The target is a Terrabacteria protein containing the tRNA-binding arm domain of valyl-tRNA synthetase. Its binding site spans two helices and the loop between them, mixing acidic side chains with exposed hydrophobic ones. The binder is an antibody Fv, numbered sequentially along each chain. All structures and changes in binding described here come from computation, not measurement.

Target sequence: MLFMDRAELERELDRLKEELEDIKLERYFMLEKTSIHVPGHLRNKYDKEIGKIENRIEKVETELSLLL

Starting binder sequence: VH: EVQLVESGGGLVQPGGSLRLSCAASGFTKPLRYMHWVRQAPGKGLEWVAYIDTRFDDTSYADSVKGRFTISADTSKNTAYLQMNSLRAEDTAVYYCARMEFRPDSPAIMPYWGQGTLVTVSS VL: DIQMTQSPSSLSASVGDRVTITCRASQSTNNDVAWYQQKPGKAPKLLIYSDSILESGVPSRFSGSRSGTDFTLTISSLQPEDFATYYCQQQDPFLWTFGQGTKVEIK

Here is the predicted structure of the unmutated complex.
Amino acid sequence: MLFMDRAELERELDRLKEELEDIKLERYFMLEKTSIHVPGHLRNKYDKEIGKIENRIEKVETELSLLL
Amino acid sequence: EVQLVESGGGLVQPGGSLRLSCAASGFTKPLRYMHWVRQAPGKGLEWVAYIDTRFDDTSYADSVKGRFTISADTSKNTAYLQMNSLRAEDTAVYYCARMEFRPDSPAIMPYWGQGTLVTVSS
Amino acid sequence: DIQMTQSPSSLSASVGDRVTITCRASQSTNNDVAWYQQKPGKAPKLLIYSDSILESGVPSRFSGSRSGTDFTLTISSLQPEDFATYYCQQQDPFLWTFGQGTKVEIK
């Protein structure tokens, strides 16, 4: 019995890729397209969160490859 | 269909407190950016507060700093505005608005609730 | 801080008129402007974002443009449902100020 089946993993992967695209867009506008100085710790918060999403994507892709 | 519903408005005396809620439904993406915007009778729109639920970051208009607190419960898709030490000038319709980013557009508010009235009167 | 000043604060017009509303930034900015329509007792409705892009479902009689620090909303032929108050907003993720509004009334 699989922990998540292929269809569940594929939906999760799609959701994570969409979330990654969204957070990269948000990061761009929050850090690069503003009239005020942005605190450096906000950059670190975005970079850390993006890394978490990328790591989860890698894990899901690995799980999908093991089901083949 | 997407929907934002404010609640918790009412009549309160100066110095009193109210807690507003903004419940979101029908959205396919998690709650990220929520604003409170108020409008005094016959007046324009005034931004009040903002929360970024990804980092739990908040910001407030100078007129409400220290008195109002914005928060969110992402598991319930709900934002809150705790209003303390209320004053007559806080009398307004309070809207919640969901901010969205698009590929070529930051900081737009395409989704608004219908508002909840707060009246601060002796 | 960047202030957004709308003009006129109100105007009277007839159905079919061309209406122009201006929003001026107090200083130069790279940020675009959004426009909202609000009818009495209703929440604001997004009309235009990024200076000139119409939100889905907004009639083509609405248009937006920019010249320097002046941002303009135009209604090419005013309809009965267009009598409302219009607000501009600078699209900056940290400066969420609205213009003071322009009320469009029946002449």

At the outset, the heavy chain meets the target's helices, from Glu18 to Met30 and from Leu42 to Glu49, while the light chain mainly meets the loop at Thr34, Ser35 and Ile36. This design is the first running best.

Judged against the running best, heavy-chain R54N and R102E with light-chain L95K confer greatly diminished predicted binding. Heavy-chain Arg54 originally forms salt bridges with target Glu19 and Glu26, and light-chain Leu95 rests against target Ile36. The variant cannot be placed reliably, but it plausibly suffers from losing positive charge near acidic helices and gaining it beside a hydrophobic residue.

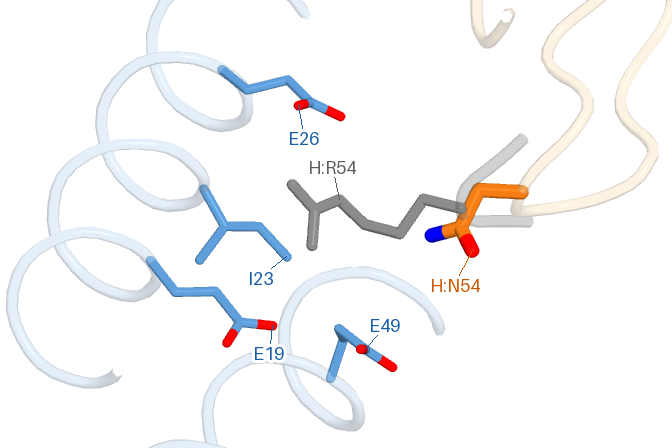
Heavy-chain R54N near target Glu19, Ile23 and Glu26, with the old side chain gray, the new one orange and target residues blue. The close-ups each come from a single predicted structure, whose polar contacts are dashed; the description keeps to bonds found in a majority of the models.

Heavy-chain F101K and light-chain P93S on the binder: predicted binding is sharply down. The original phenylalanine covers target Glu26, Phe29 and Met30, and the proline meets Met30 and Thr34. No dependable arrangement emerges, perhaps because polar replacements cover this largely nonpolar patch poorly.

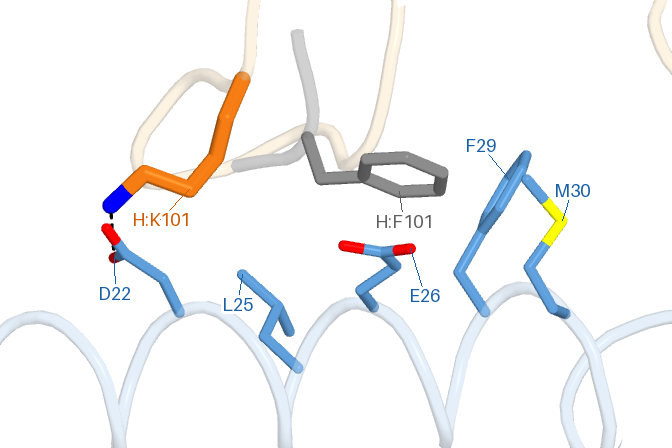
Heavy-chain F101K near target Glu26, Phe29 and Met30.

For the variant with heavy-chain Y33D and F55Y and light-chain P93L, predicted affinity falls steeply. Heavy-chain Tyr33 hydrogen-bonds to target Glu26 and Tyr46, while Phe55 lies against target Leu42, Lys45, Tyr46 and Glu49. The new contacts are uncertain, though an aspartate near Glu26 would probably be repelled.

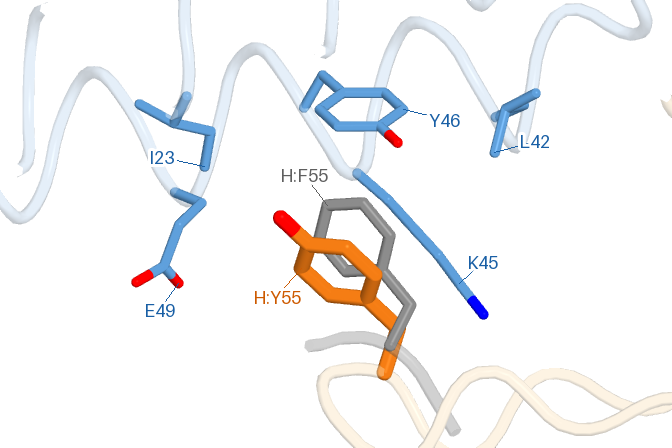
Heavy-chain F55Y near target Leu42, Lys45, Tyr46 and Glu49.

Within the binder, heavy-chain Y50S and S105Y with light-chain P93V and F94R decrease predicted affinity. Light-chain Val93 touches target Phe29 in place of Thr34. Arg94 keeps the phenylalanine's contacts with target Met30, Thr34 and Ile36 but not Leu42, and its charge may suit these surroundings poorly. Heavy-chain Asp57 also loses its salt bridge to target Lys45.

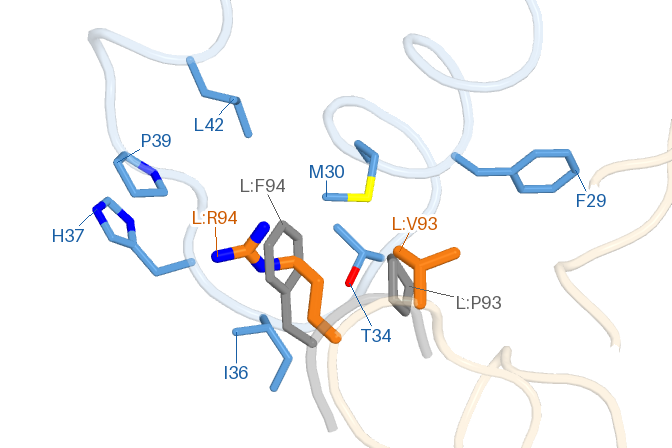
Light-chain F94R and P93V near target Phe29, Met30, Thr34, Ile36 and Leu42.

With heavy-chain F55L and F101K, affinity is estimated to be far lower than that of the running best. Each mutation removes an aromatic ring from a target helix, and the resulting complex is too uncertain to show which loss matters more.

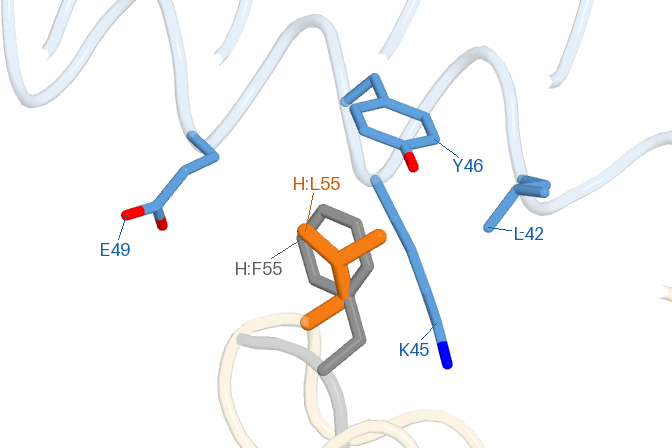
Heavy-chain F55L near target Leu42, Lys45, Tyr46 and Glu49.

Judged against the running best, heavy-chain R54K and light-chain P93E confer much weaker predicted binding, with no trustworthy placement. Lysine keeps the charge but may not reproduce arginine's forked hydrogen bonding to the target glutamates. Glutamate, meanwhile, puts a charge where proline met target Met30.

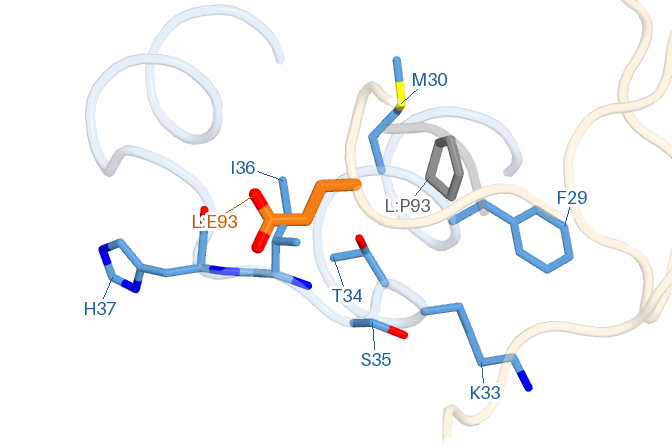
Light-chain P93E near target Phe29, Met30 and Thr34, with the variant laid onto the earlier design's pose.

Heavy-chain R54Y and D104M with light-chain T29S and L95F: predicted binding is far down. Tyrosine cannot form the arginine's salt bridges, and the light-chain mutations alter residues that meet target Ser35 and Ile36. Without a credible model of the complex, the cause stays open.

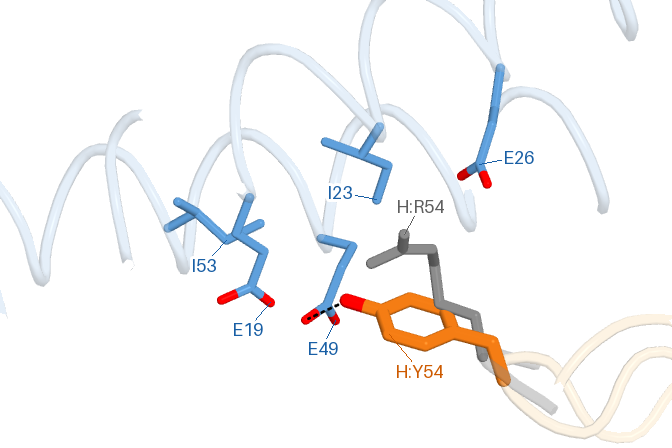
Heavy-chain R54Y near target Glu19, Ile23 and Glu26.

For the variant with heavy-chain D52N and P103R and light-chain F94M, predicted affinity rises. Heavy-chain Asp52 only grazes target Tyr46, whereas Asn52 hydrogen-bonds to Glu26; removing a negative charge here may help. Arg103, like the proline, only brushes target Leu25 and Phe29. Light-chain Met94 keeps a nonpolar side chain against target Met30, Thr34 and Ile36, though it misses Leu42. All three mutations enter the new running best.

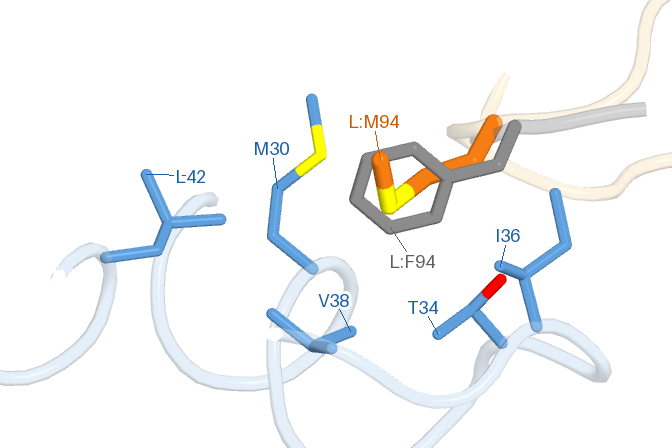
Light-chain F94M near target Met30, Thr34, Ile36 and Leu42.

Within the binder, heavy-chain F55M and D104M with light-chain T29L and D92S decrease predicted affinity. Light-chain Asp92 hydrogen-bonds to target Thr34 and Ser35, but serine merely skims Thr34. Heavy-chain Met55 gains a backbone hydrogen bond to target Lys45 yet loses Leu42, and the Asp57 salt bridge disappears. These losses apparently outweigh new light-chain bonds to target Lys33 and Ser35.

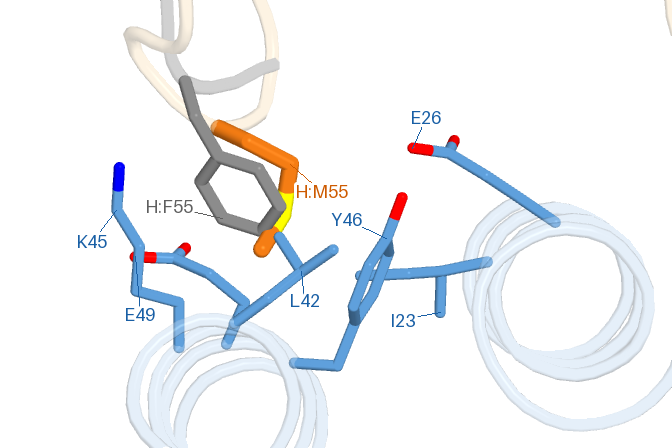
Heavy-chain F55M near target Leu42, Lys45, Tyr46 and Glu49.

With heavy-chain Y50L and R54G, affinity is estimated to be lower than that of the running best. Glycine gives up the arginine's contact with target Ile23 and its salt bridge to Glu26, while Leu50 loses a marginal contact with target Met30. Heavy-chain Arg32 shifts from target Glu19 to Glu26 and Glu49, seemingly without compensating.

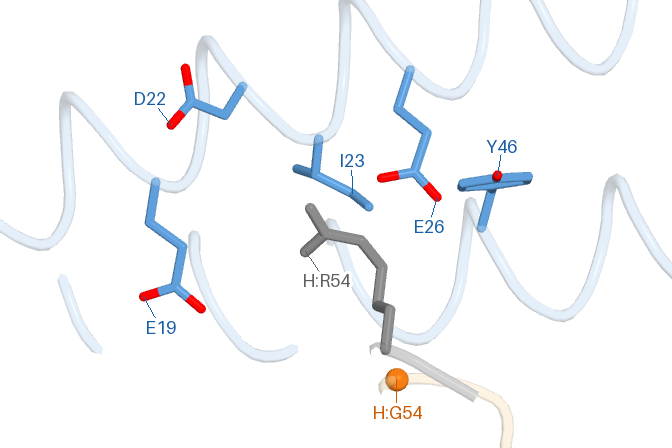
Heavy-chain R54G near target Glu19, Ile23 and Glu26.

Judged against the running best, heavy-chain K29H and D57R with light-chain N31H confer diminished predicted binding. The heavy-chain mutations remove salt bridges to target Asp22 and Lys45, and Arg57, now like-charged with Lys45, lies against Leu42. The histidines hydrogen-bond to target Glu18 and the Lys33 backbone, which seems a poor trade for the lost charge pairs.

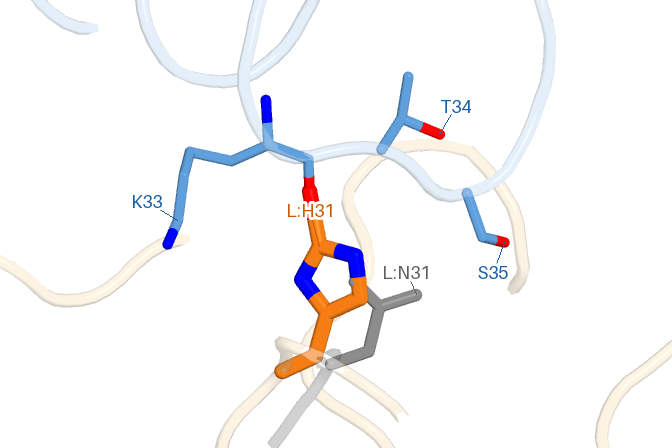
Light-chain N31H near target Lys33, Thr34 and Ser35.

Heavy-chain Y33F, P106T and M109K with light-chain N31A: predicted binding is up. Heavy-chain Phe33 gives up a hydrogen bond to target Glu26 but adds contact with Met30. Thr106 reaches target Tyr28 as well as Phe29, and Lys109 makes no lasting contact. Light-chain Ala31 nestles against target Thr34, bonding backbone to backbone, where asparagine only brushed the loop. Heavy-chain Arg103 now forms salt bridges with target Glu18 and Asp22, although Asn52 loses its bond to Glu26. No one mutation can be credited, and all four join the running best.

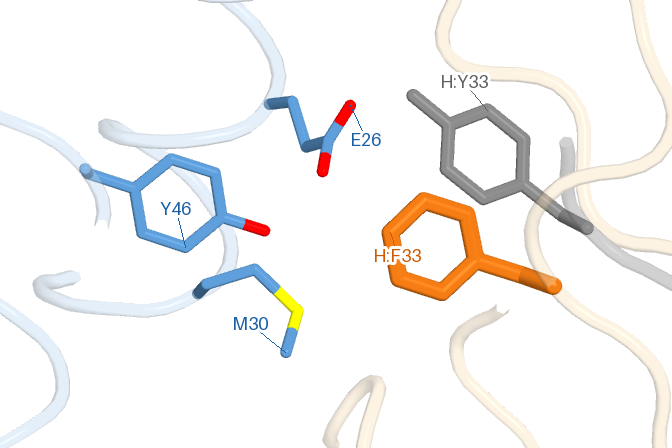
Heavy-chain Y33F near target Glu26, Met30 and Tyr46.

For the variant with heavy-chain R54K, F101S and T106R and light-chain A31S, predicted affinity falls. Heavy-chain Lys54 pairs with target Glu49 instead of Glu26, suggesting that charge alone does not replace arginine. Ser101 retains only target Leu25, and Arg106 hardly meets the helix, so Phe29 is less covered. Light-chain Ser31 trades the backbone bond with target Thr34 for one to Lys33.

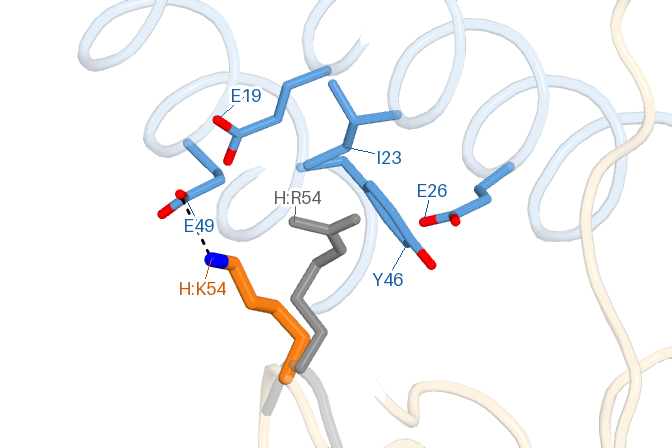
Heavy-chain R54K near target Ile23, Glu26 and Glu49.

Within the binder, heavy-chain R102D and light-chain D92T decrease predicted affinity. Light-chain Thr92 touches target Thr34 but loses the aspartate's hydrogen bonds to Ser35 and the Ile36 backbone. Heavy-chain position 102 contributes little direct contact, yet its charge reversal may disturb neighboring Arg103, which loses target Glu18 and Glu21.

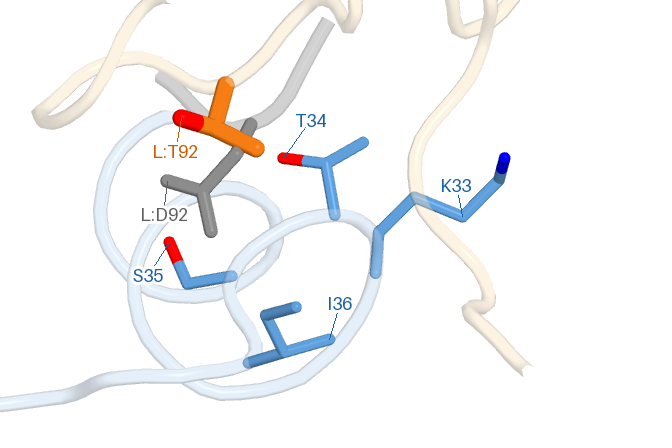
Light-chain D92T near target Thr34, Ser35 and Ile36.

With heavy-chain F33I and light-chain D32T, affinity is estimated to be higher than that of the running best. Heavy-chain Ile33 keeps target Met30 but leaves Glu26, and light-chain Thr32 gives up a salt bridge to target Lys33. Since contacts are only lost, they do not explain the gain. Both mutations are carried forward.

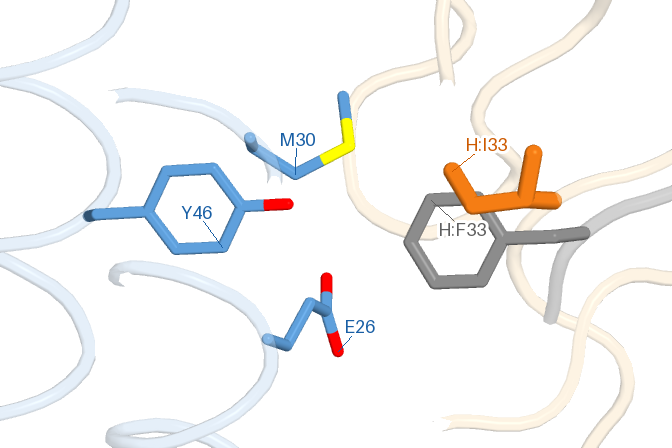
Heavy-chain F33I near target Glu26, Met30 and Tyr46.

Judged against the running best, heavy-chain R54F with light-chain Q27R and L95V confers diminished predicted binding. Heavy-chain Phe54 leaves target Ile23 and Glu26 for Glu49, and the shorter light-chain Val95 scarcely reaches target Ile36. New bonds from light-chain Arg27 to the target Ser35 backbone, and from heavy-chain Arg32 and Asn52 to Glu26, appear insufficient.

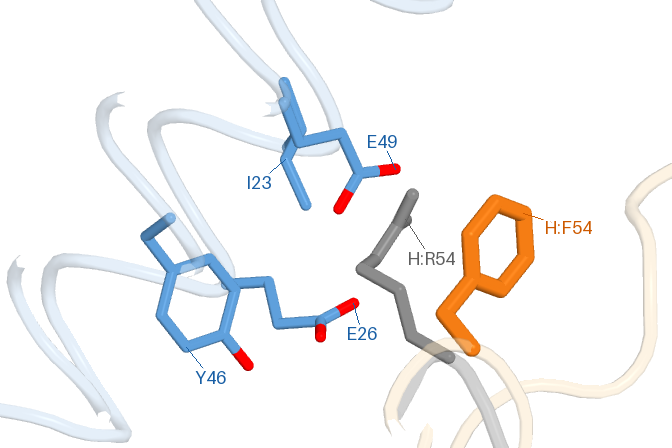
Heavy-chain R54F near target Ile23, Glu26 and Glu49.

Heavy-chain D57S and light-chain D92P on the binder: predicted binding is sharply down. Serine loses the salt bridge to target Lys45, and proline keeps contact with target Thr34 but no hydrogen bonds to Ser35. Light-chain Asn30 also loses its backbone bond to Thr34, suggesting a wider loosening along the target loop.

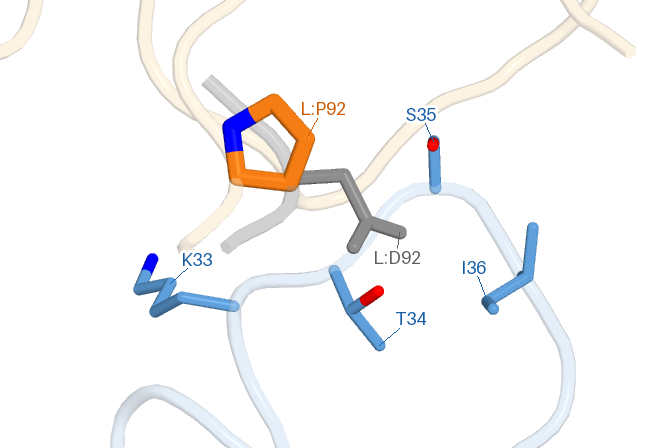
Light-chain D92P near target Thr34, Ser35 and Ile36.

The best design overall carries heavy-chain Y33I, D52N, P103R, P106T and M109K with light-chain N31A, D32T and F94M. It is predicted to bind far better than the start, and its interface is modelled with confidence.

Final binder sequence: VH: EVQLVESGGGLVQPGGSLRLSCAASGFTKPLRIMHWVRQAPGKGLEWVAYINTRFDDTSYADSVKGRFTISADTSKNTAYLQMNSLRAEDTAVYYCARMEFRRDSTAIKPYWGQGTLVTVSS VL: DIQMTQSPSSLSASVGDRVTITCRASQSTNATVAWYQQKPGKAPKLLIYSDSILESGVPSRFSGSRSGTDFTLTISSLQPEDFATYYCQQQDPMLWTFGQGTKVEIK

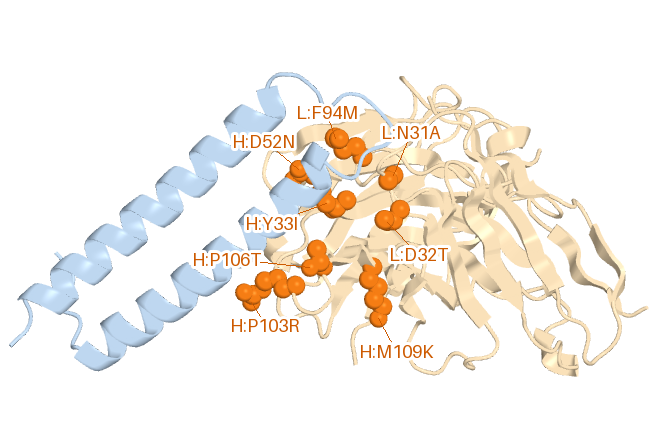
The whole final complex, with the target pale blue, the binder pale orange and side chains that differ from the start as orange spheres.

Because mutations always come in groups, the preferences at each position are inferences. Along the helices, the predictions favor complementary charges on the heavy chain: Arg54 for target Glu26, Arg103 for Glu18 and Asp22, Lys29 for Asp22, and Asp57 for Lys45. Neutral heavy-chain Asn52 suits the space by target Tyr46.

They also favor nonpolar cover. Heavy-chain Phe101 lies over target Leu25 and Phe29, and Phe55 against Leu42 and Tyr46. Heavy-chain Ile33 and light-chain Pro93 and Met94 surround target Met30, while light-chain Leu95 meets Ile36. At the target loop, the favored partners are light-chain Asp92, hydrogen-bonding to Ser35, and a small Ala31, which with Asn30 bonds to the Thr34 backbone.

The changes to avoid are adding negative charge near the acidic helix, putting charged side chains on the Phe29, Met30 and Ile36 patch, and replacing heavy-chain Arg54, Phe55, Asp57 or Phe101 or light-chain Asp92 or Pro93, even with close chemical relatives.